The target was single-stranded DNA-binding protein.

Target sequence: MANVKDLLNKYSNGGVKFDYDNEKERDYIKLGELDMSKTYPIEALFINTKGKFGDQGVIISGDYIVNLPNHLTEMIEDMRKDEEMVDAINQRLFDFEIYEFESKKYNRKSHSINLVPSEKTKQEVEPESEKSR

Starting minibinder sequence: SRVERVLKFLLQLLDRKYPEPPSEEEFREIARRELRGLTKDELIEVGREFYEEEGDIIKKEVFEEVIEEVSQ

This is the structural model for those sequences.
Amino acid sequence: MANVKDLLNKYSNGGVKFDYDNEKERDYIKLGELDMSKTYPIEALFINTKGKFGDQGVIISGDYIVNLPNHLTEMIEDMRKDEEMVDAINQRLFDFEIYEFESKKYNRKSHSINLVPSEKTKQEVEPESEKSR
Amino acid sequence: SRVERVLKFLLQLLDRKYPEPPSEEEFREIARRELRGLTKDELIEVGREFYEEEGDIIKKEVFEEVIEEVSQ
């Protein structure tokens, strides 16, 4: 019989692991510098915790390390905790697109993302070796 | 509110392109002056709201440093 402590440890220790090439050189870029007419692949999600006034979400996307506006941090945190979402990202099932909106509080342009299905559609079987590209 | 007014001013300064963007030194000097009148709670709030509006890591570090200086 499984004991409850083992089950709690198993689920509580579900570490977030993304399959991406962590040795590839990538360019840092802000979300607003990307092309709003394109979609971009989602390969990994990270939270940068070094800021004093809040954490920052980060997307690994092809040649880019995309620094997100802090208002998206909660969304990235939620996605990282969702095992189904992490699995879908590792299967490259999601891209993102960028849209612009105006922050009424400070009259500034800001940016956000929509999740979209990847071009390869839902049932691409990724090789187990996860290519370094 | 006072936080919103100060932050709106500082964000407008950061976004200014003409005649030229502010230098880092100019921004620090102005930010110190504007932030000194804020309470501790207001400084925390302004830091959080700045992070919501500005995603540039370098600008965030500069602003964080100014808040720390003013809080001492």

All structures and binding outcomes here were computed, and none was measured in an experiment.

The first design, the L7→W variant, was predicted to bind the target worse than its parent, the starting binder. In the binder's first helix, L7 had rested against target Y106. The variant could not be placed reliably on the target, so I can only infer that the indole was too bulky for a spot that suited leucine.

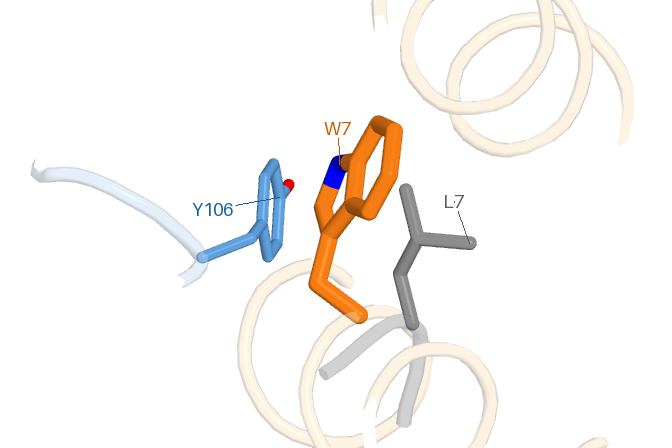
L7→W beside target Y106, overlaid on the parent's pose, with the old side chain gray, the new one orange and the target blue. These views use one predicted model apiece and draw its polar contacts as dashes; a bond that most other predictions lack is treated as absent in the text.

G47→K/Y51→R, both in helix 3, made predicted binding weaker. Binder G47 had grazed target F53, while Y51 lay across target G51, F53 and G54 and hydrogen-bonded to the K52 backbone. No dependable complex emerged. Long cations may have suited this lysine-bearing loop poorly, though the effects of the swaps could not be separated.

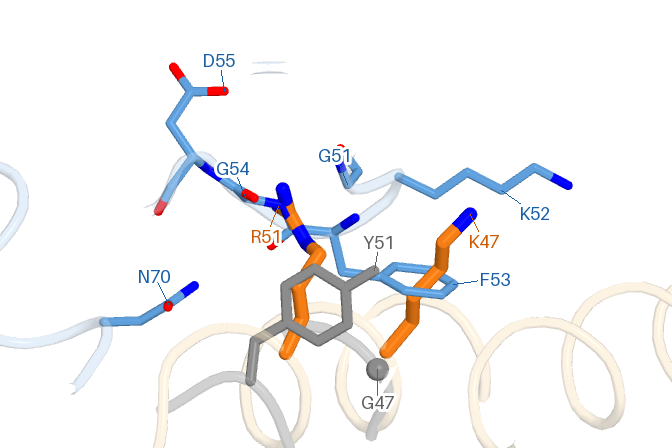
G47→K/Y51→R on the parent's pose, with the target's G51 to D55 stretch and N70.

E53→Y/E64→K appeared, in the model, to render the binder less potent at binding than the parent. Binder E53 had hydrogen-bonded to target S103, leaned on Y106 and bonded through its backbone to R108. Binder E64, in helix 4, had touched target K52 and F53 and hydrogen-bonded to the K52 backbone. The new arrangement was uncertain, but removing acids from beside such basic loops was a plausible cost.

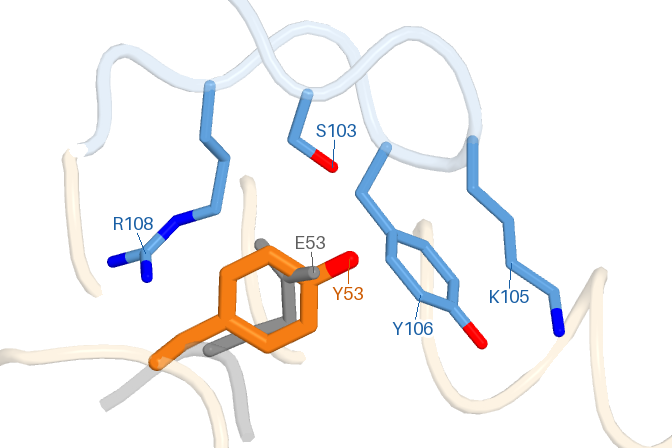
E53→Y on the parent's pose, among target S103, K105, Y106 and R108.

Introducing G47→K/E53→R decreased the binder's predicted affinity. This design put a lysine near target F53 and an arginine where the acid had bonded to target S103, close to K105 and R108. I suspect charge repulsion, but there was no trustworthy complex to inspect, and either swap could have been responsible.

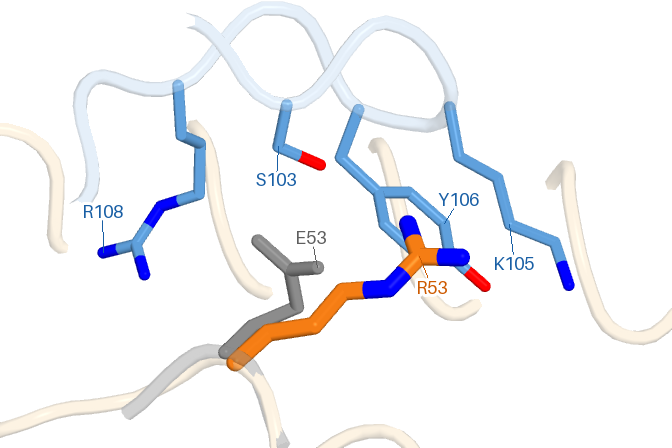
E53→R superimposed on the parent's pose, with target S103, K105, Y106 and R108.

For K60→R, in helix 4, the computed verdict was improved binding. Lysine had hydrogen-bonded to target N70, and arginine did the same. A guanidinium offers more ways to meet an amide, although the contacts themselves did not explain the gain. This design became the parent.

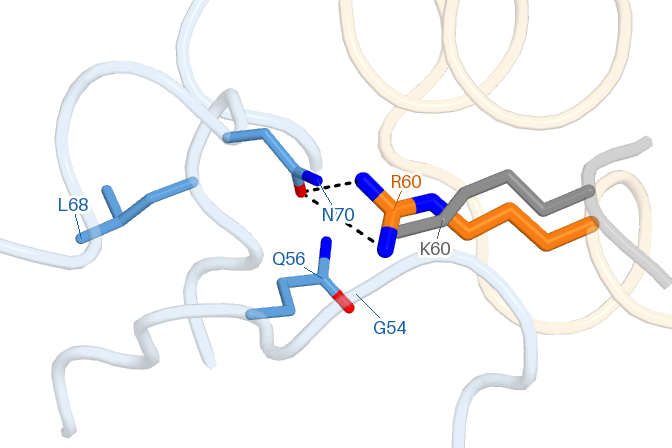
K60→R with target G54, Q56, L68 and N70.

The Y51→M variant was predicted to bind far worse than this new parent. The binder's tyrosine had covered target G51, F53, G54 and N70 and hydrogen-bonded to the K52 backbone. Methionine has neither the flat ring nor the hydroxyl, and in this background the binder found no convincing seat on the target.

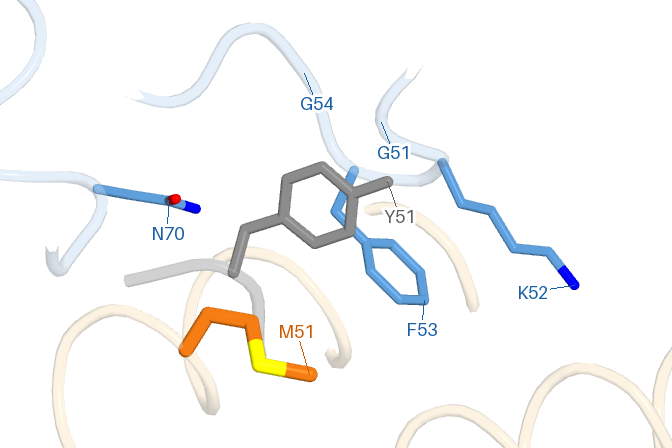
Y51→M beside target G51, K52, F53, G54 and N70.

R48→I/Y51→M rendered the binder far more potent at binding than the parent, by prediction. Binder I48 sat against target F53, as the arginine had. Binder M51 also kept F53, gave up the tyrosine's bond to target K52, and formed a main-chain hydrogen bond with the backbone of target N70. Next door, binder E52 paired backbones with target H71, and in helix 1, Q12 reached the backbone of target Y106. Binder E53 traded its hydrogen bonds to target S103 and R108 for one to S110, and binder E4 lost its salt bridge to target K105.

Since methionine alone had fared so badly, isoleucine made the difference in that background, though it was never tried with Y51. Perhaps a compact, uncharged neighbour for target F53 let helix 3 settle differently. Both swaps were carried forward.

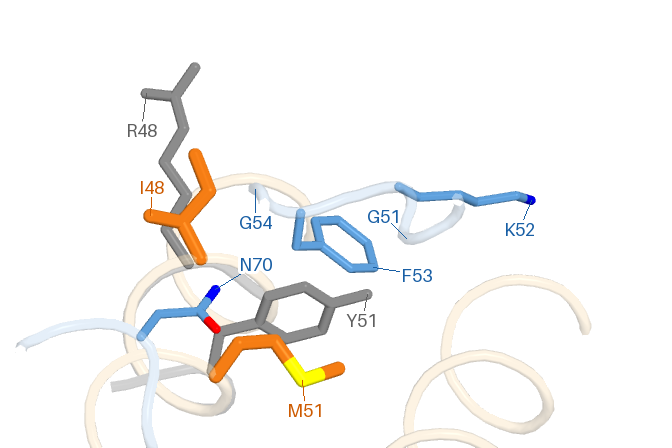
R48→I/Y51→M with target G51 to G54 and N70.

Introducing E4→W/G47→L sharply decreased the modelled affinity. Binder E4 had lain against target K105, and G47 had just brushed target F53. With no reliable placement for the variant, crowding by either larger side chain remained a guess. Every design that replaced G47 had lost ground, but always with a second swap present.

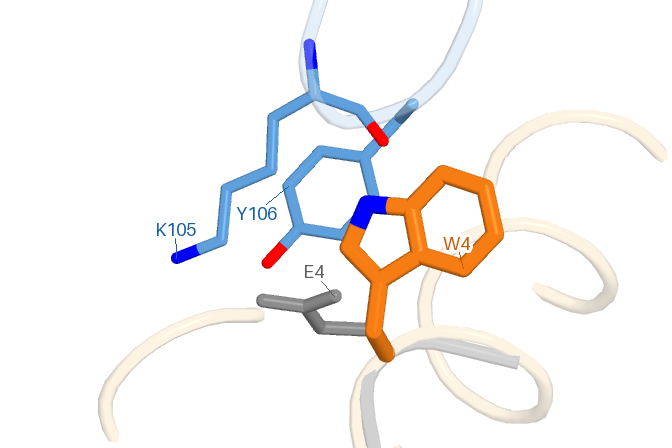
E4→W on the parent's pose, near target K105 and Y106.

For I57→G, the predicted verdict was much worse binding. Binder I57, in helix 4, had made only glancing contact with target N48, Q56 and N67, and glycine kept just a trace of the last. Further away, the bonds from binder Q12 to target Y106 and between the backbones of binder E52 and target H71 disappeared, while binder E53 slipped from target S110 back to S103. The isoleucine probably supported the binder's shape, which flexible glycine could not do.

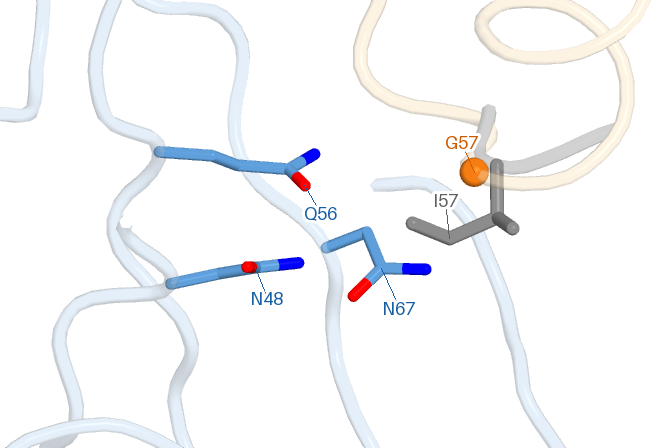
I57→G with target N48, Q56 and N67.

The K59→Y variant was predicted to bind the target better. Binder K59, in helix 4, had held its positive charge close to target K30. Tyrosine made no persistent contact with the target, but binder E54 now lay against K30, and binder E52 gained a backbone pairing with target N70. The benefit seemed to come from relieving a repulsion, and this design became the parent.

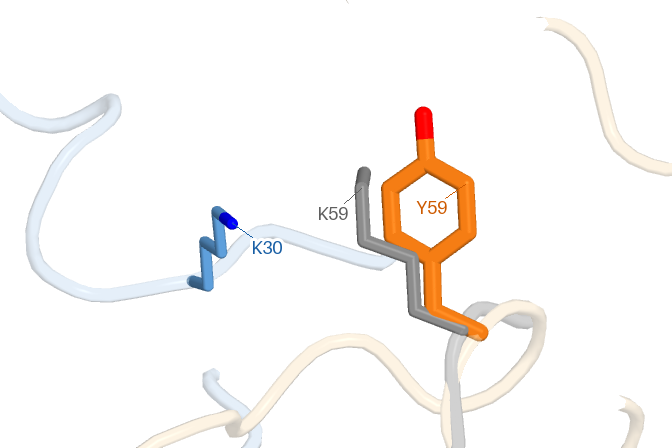
K59→Y and target K30.

Q12→L/E53→L left the binder, as modelled, far less potent at binding. Binder Q12 had hydrogen-bonded to the backbone of target Y106 and N107, whereas L12 found no lasting partner. Binder L53 still touched target Y106 and bonded to S110 through its backbone, but could not keep the glutamate's salt bridge to R108. Binder E54 left target K30 and took up R108 instead. Lost polar contacts at either swapped position could account for the drop.

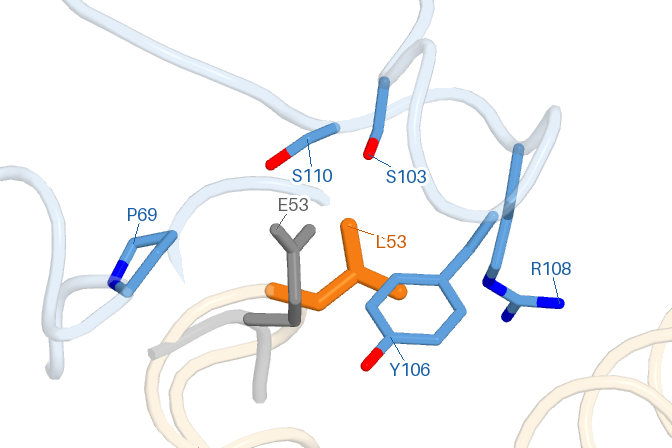
E53→L among target P69, S103, Y106, R108 and S110.

Introducing I48→F left the predicted affinity about unchanged. Phenylalanine lay against target F53 just as isoleucine had, which suggested that either hydrophobe would serve and that a ring added little. The parent kept I48.

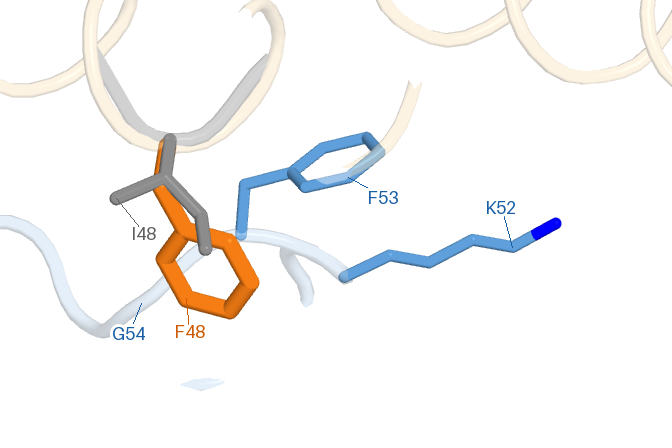
I48→F beside target K52, F53 and G54.

For E54→F, the computed verdict was worse binding. Binder E54, in the loop after helix 3, had formed a salt bridge with target K30, while phenylalanine only skimmed target K30, P69 and R108. Binder D56 moved against K30, and binder E53 lost its bond to target S110 while regaining a backbone bond to R108. A charge pair had apparently been exchanged for a ring with nowhere to bury itself.

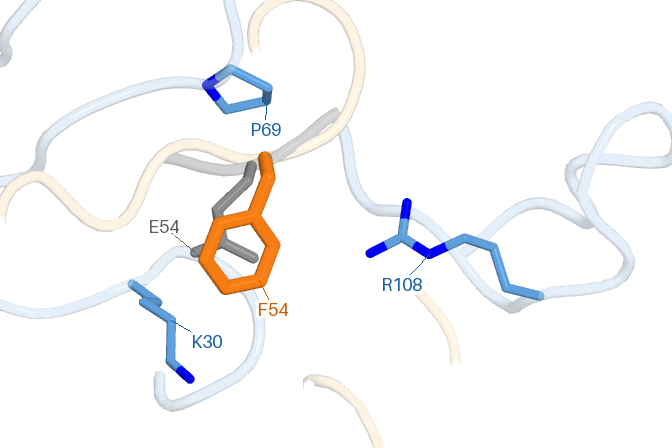
E54→F with target K30, P69 and R108.

The D15→E variant was expected to bind worse than the parent. Binder D15, in helix 1, had formed a salt bridge with target R108, but glutamate made only slight contact with R108 and K109. Binder E4 and K8 also came away from target K105 and N107, respectively. The charge was the same, so the extra methylene presumably spoiled the geometry.

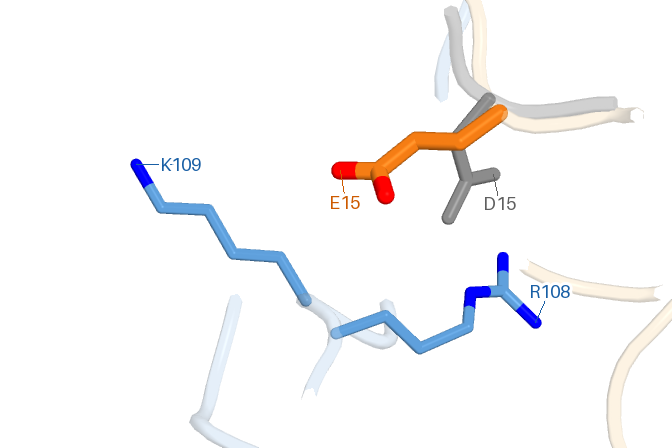
D15→E near target R108 and K109.

I48→D made computed binding far weaker. Where isoleucine had sat firmly against target F53, aspartate hardly reached it, and binder E4, K8 and E52 lost their packing with target K105, N107 and H71, respectively. Isoleucine, phenylalanine and even the stem of the original arginine could offer that ring a nonpolar surface, which a short carboxylate probably could not.

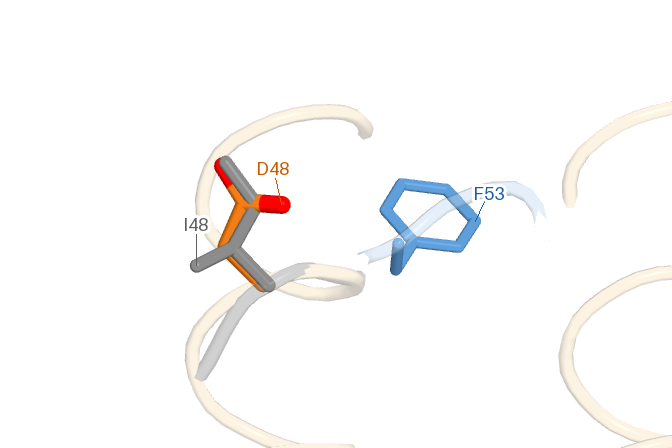
I48→D and target F53.

L11→Y was predicted to render the binder far less potent at binding. Tyrosine touched target Y106 and R108, as leucine had, but its neighbours in helix 1 suffered: Q12 lost its hydrogen bonds to the backbone of target Y106 and N107, and K8 lost contact with N107. The larger ring may have propped the helix away from the target.

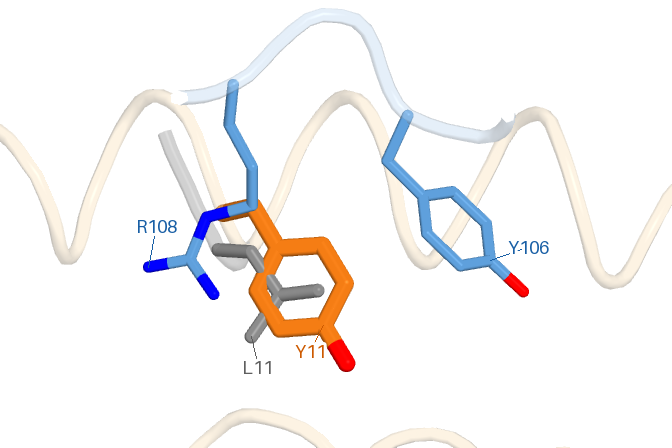
L11→Y with target Y106 and R108.

Introducing E52→R/D56→G increased the predicted affinity. Binder R52 kept the backbone pairing with target N70 and H71 and still lay against H71, though the glutamate's packing with N70 and its additional bond to the H71 backbone were gone. In the binder's loop, D56 had sat near the like charge of target E33, whereas glycine merely brushed target K30. Binder K8 lost contact with target N107, and binder E49 lost a hydrogen bond to target Y106. Relief of repulsion could explain a gain despite these losses, but neither swap was tested alone. Both went into the parent.

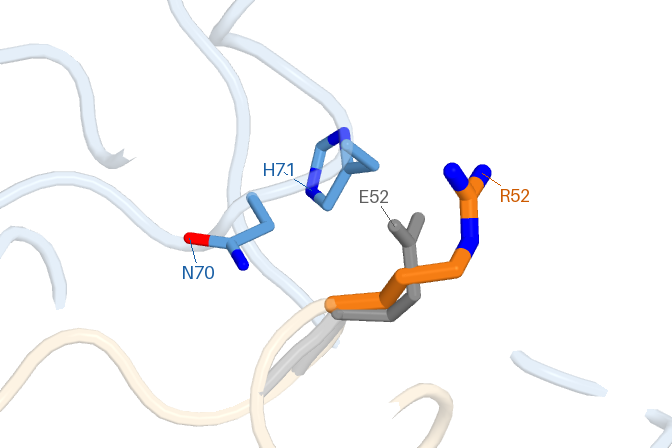
E52→R beside target N70 and H71.

For D15→L/R52→E, the modelled verdict was much worse binding. Leucine removed the acid that had paired with target R108, and glutamate returned where arginine had met target N70 and H71. The variant had no well-defined position on the target. Earlier parents had tolerated E52, so I suspect the lost salt bridge, but this design did not isolate it.

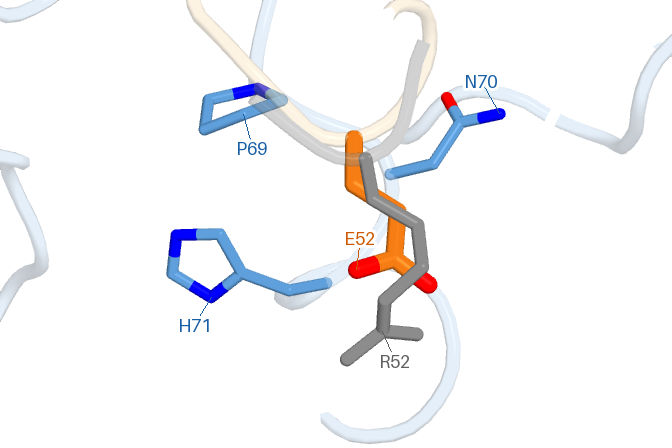
R52→E on the parent's pose, with target P69, N70 and H71.

The best design overall carried R48→I/Y51→M/E52→R/D56→G/K59→Y/K60→R. It was predicted to bind far better than the starting binder, with a confidently modelled interface.

Final sequence: SRVERVLKFLLQLLDRKYPEPPSEEEFREIARRELRGLTKDELIEVGIEFMREEGGIIYREVFEEVIEEVSQ

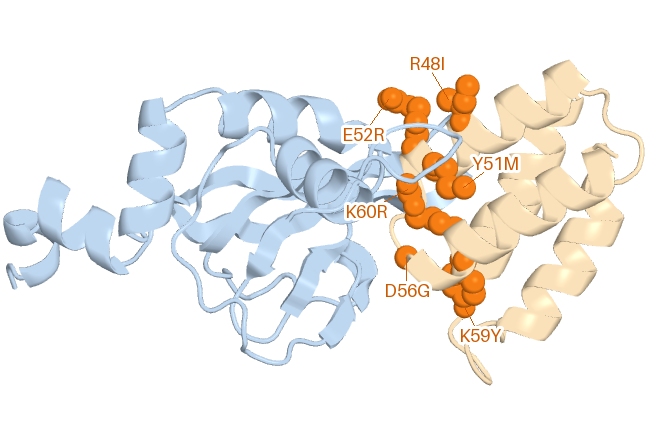
The whole final complex, with the target pale blue, the binder pale orange and the side chains that differ from the start as orange spheres.

Around target F53, the predictions favored a hydrophobic surface: isoleucine or phenylalanine at binder position 48, together with M51 and the unchanged I67. Methionine at 51 did well only with a hydrophobe at 48. Target N70 and H71 were held through the backbone of binder residues 51 and 52, with arginine preferred to lysine at 60. Around target Y106 and R108, the favored binder had leucines at 7 and 11, the short acid D15, and the polar Q12 and E53, although those last two were only changed alongside other swaps. Binder acids met the target's lysines, with E54 at K30 and the untested E49 and E68 at K105 and K52.

The predictions argued against large aromatics at binder positions 7, 11 and 54, aspartate at 48, a longer acid at 15 and glycine at 57, and less certainly against replacing G47 or E64. They also appeared to favor keeping like charges away from target K30 and E33, even when the replacement made almost no contact of its own.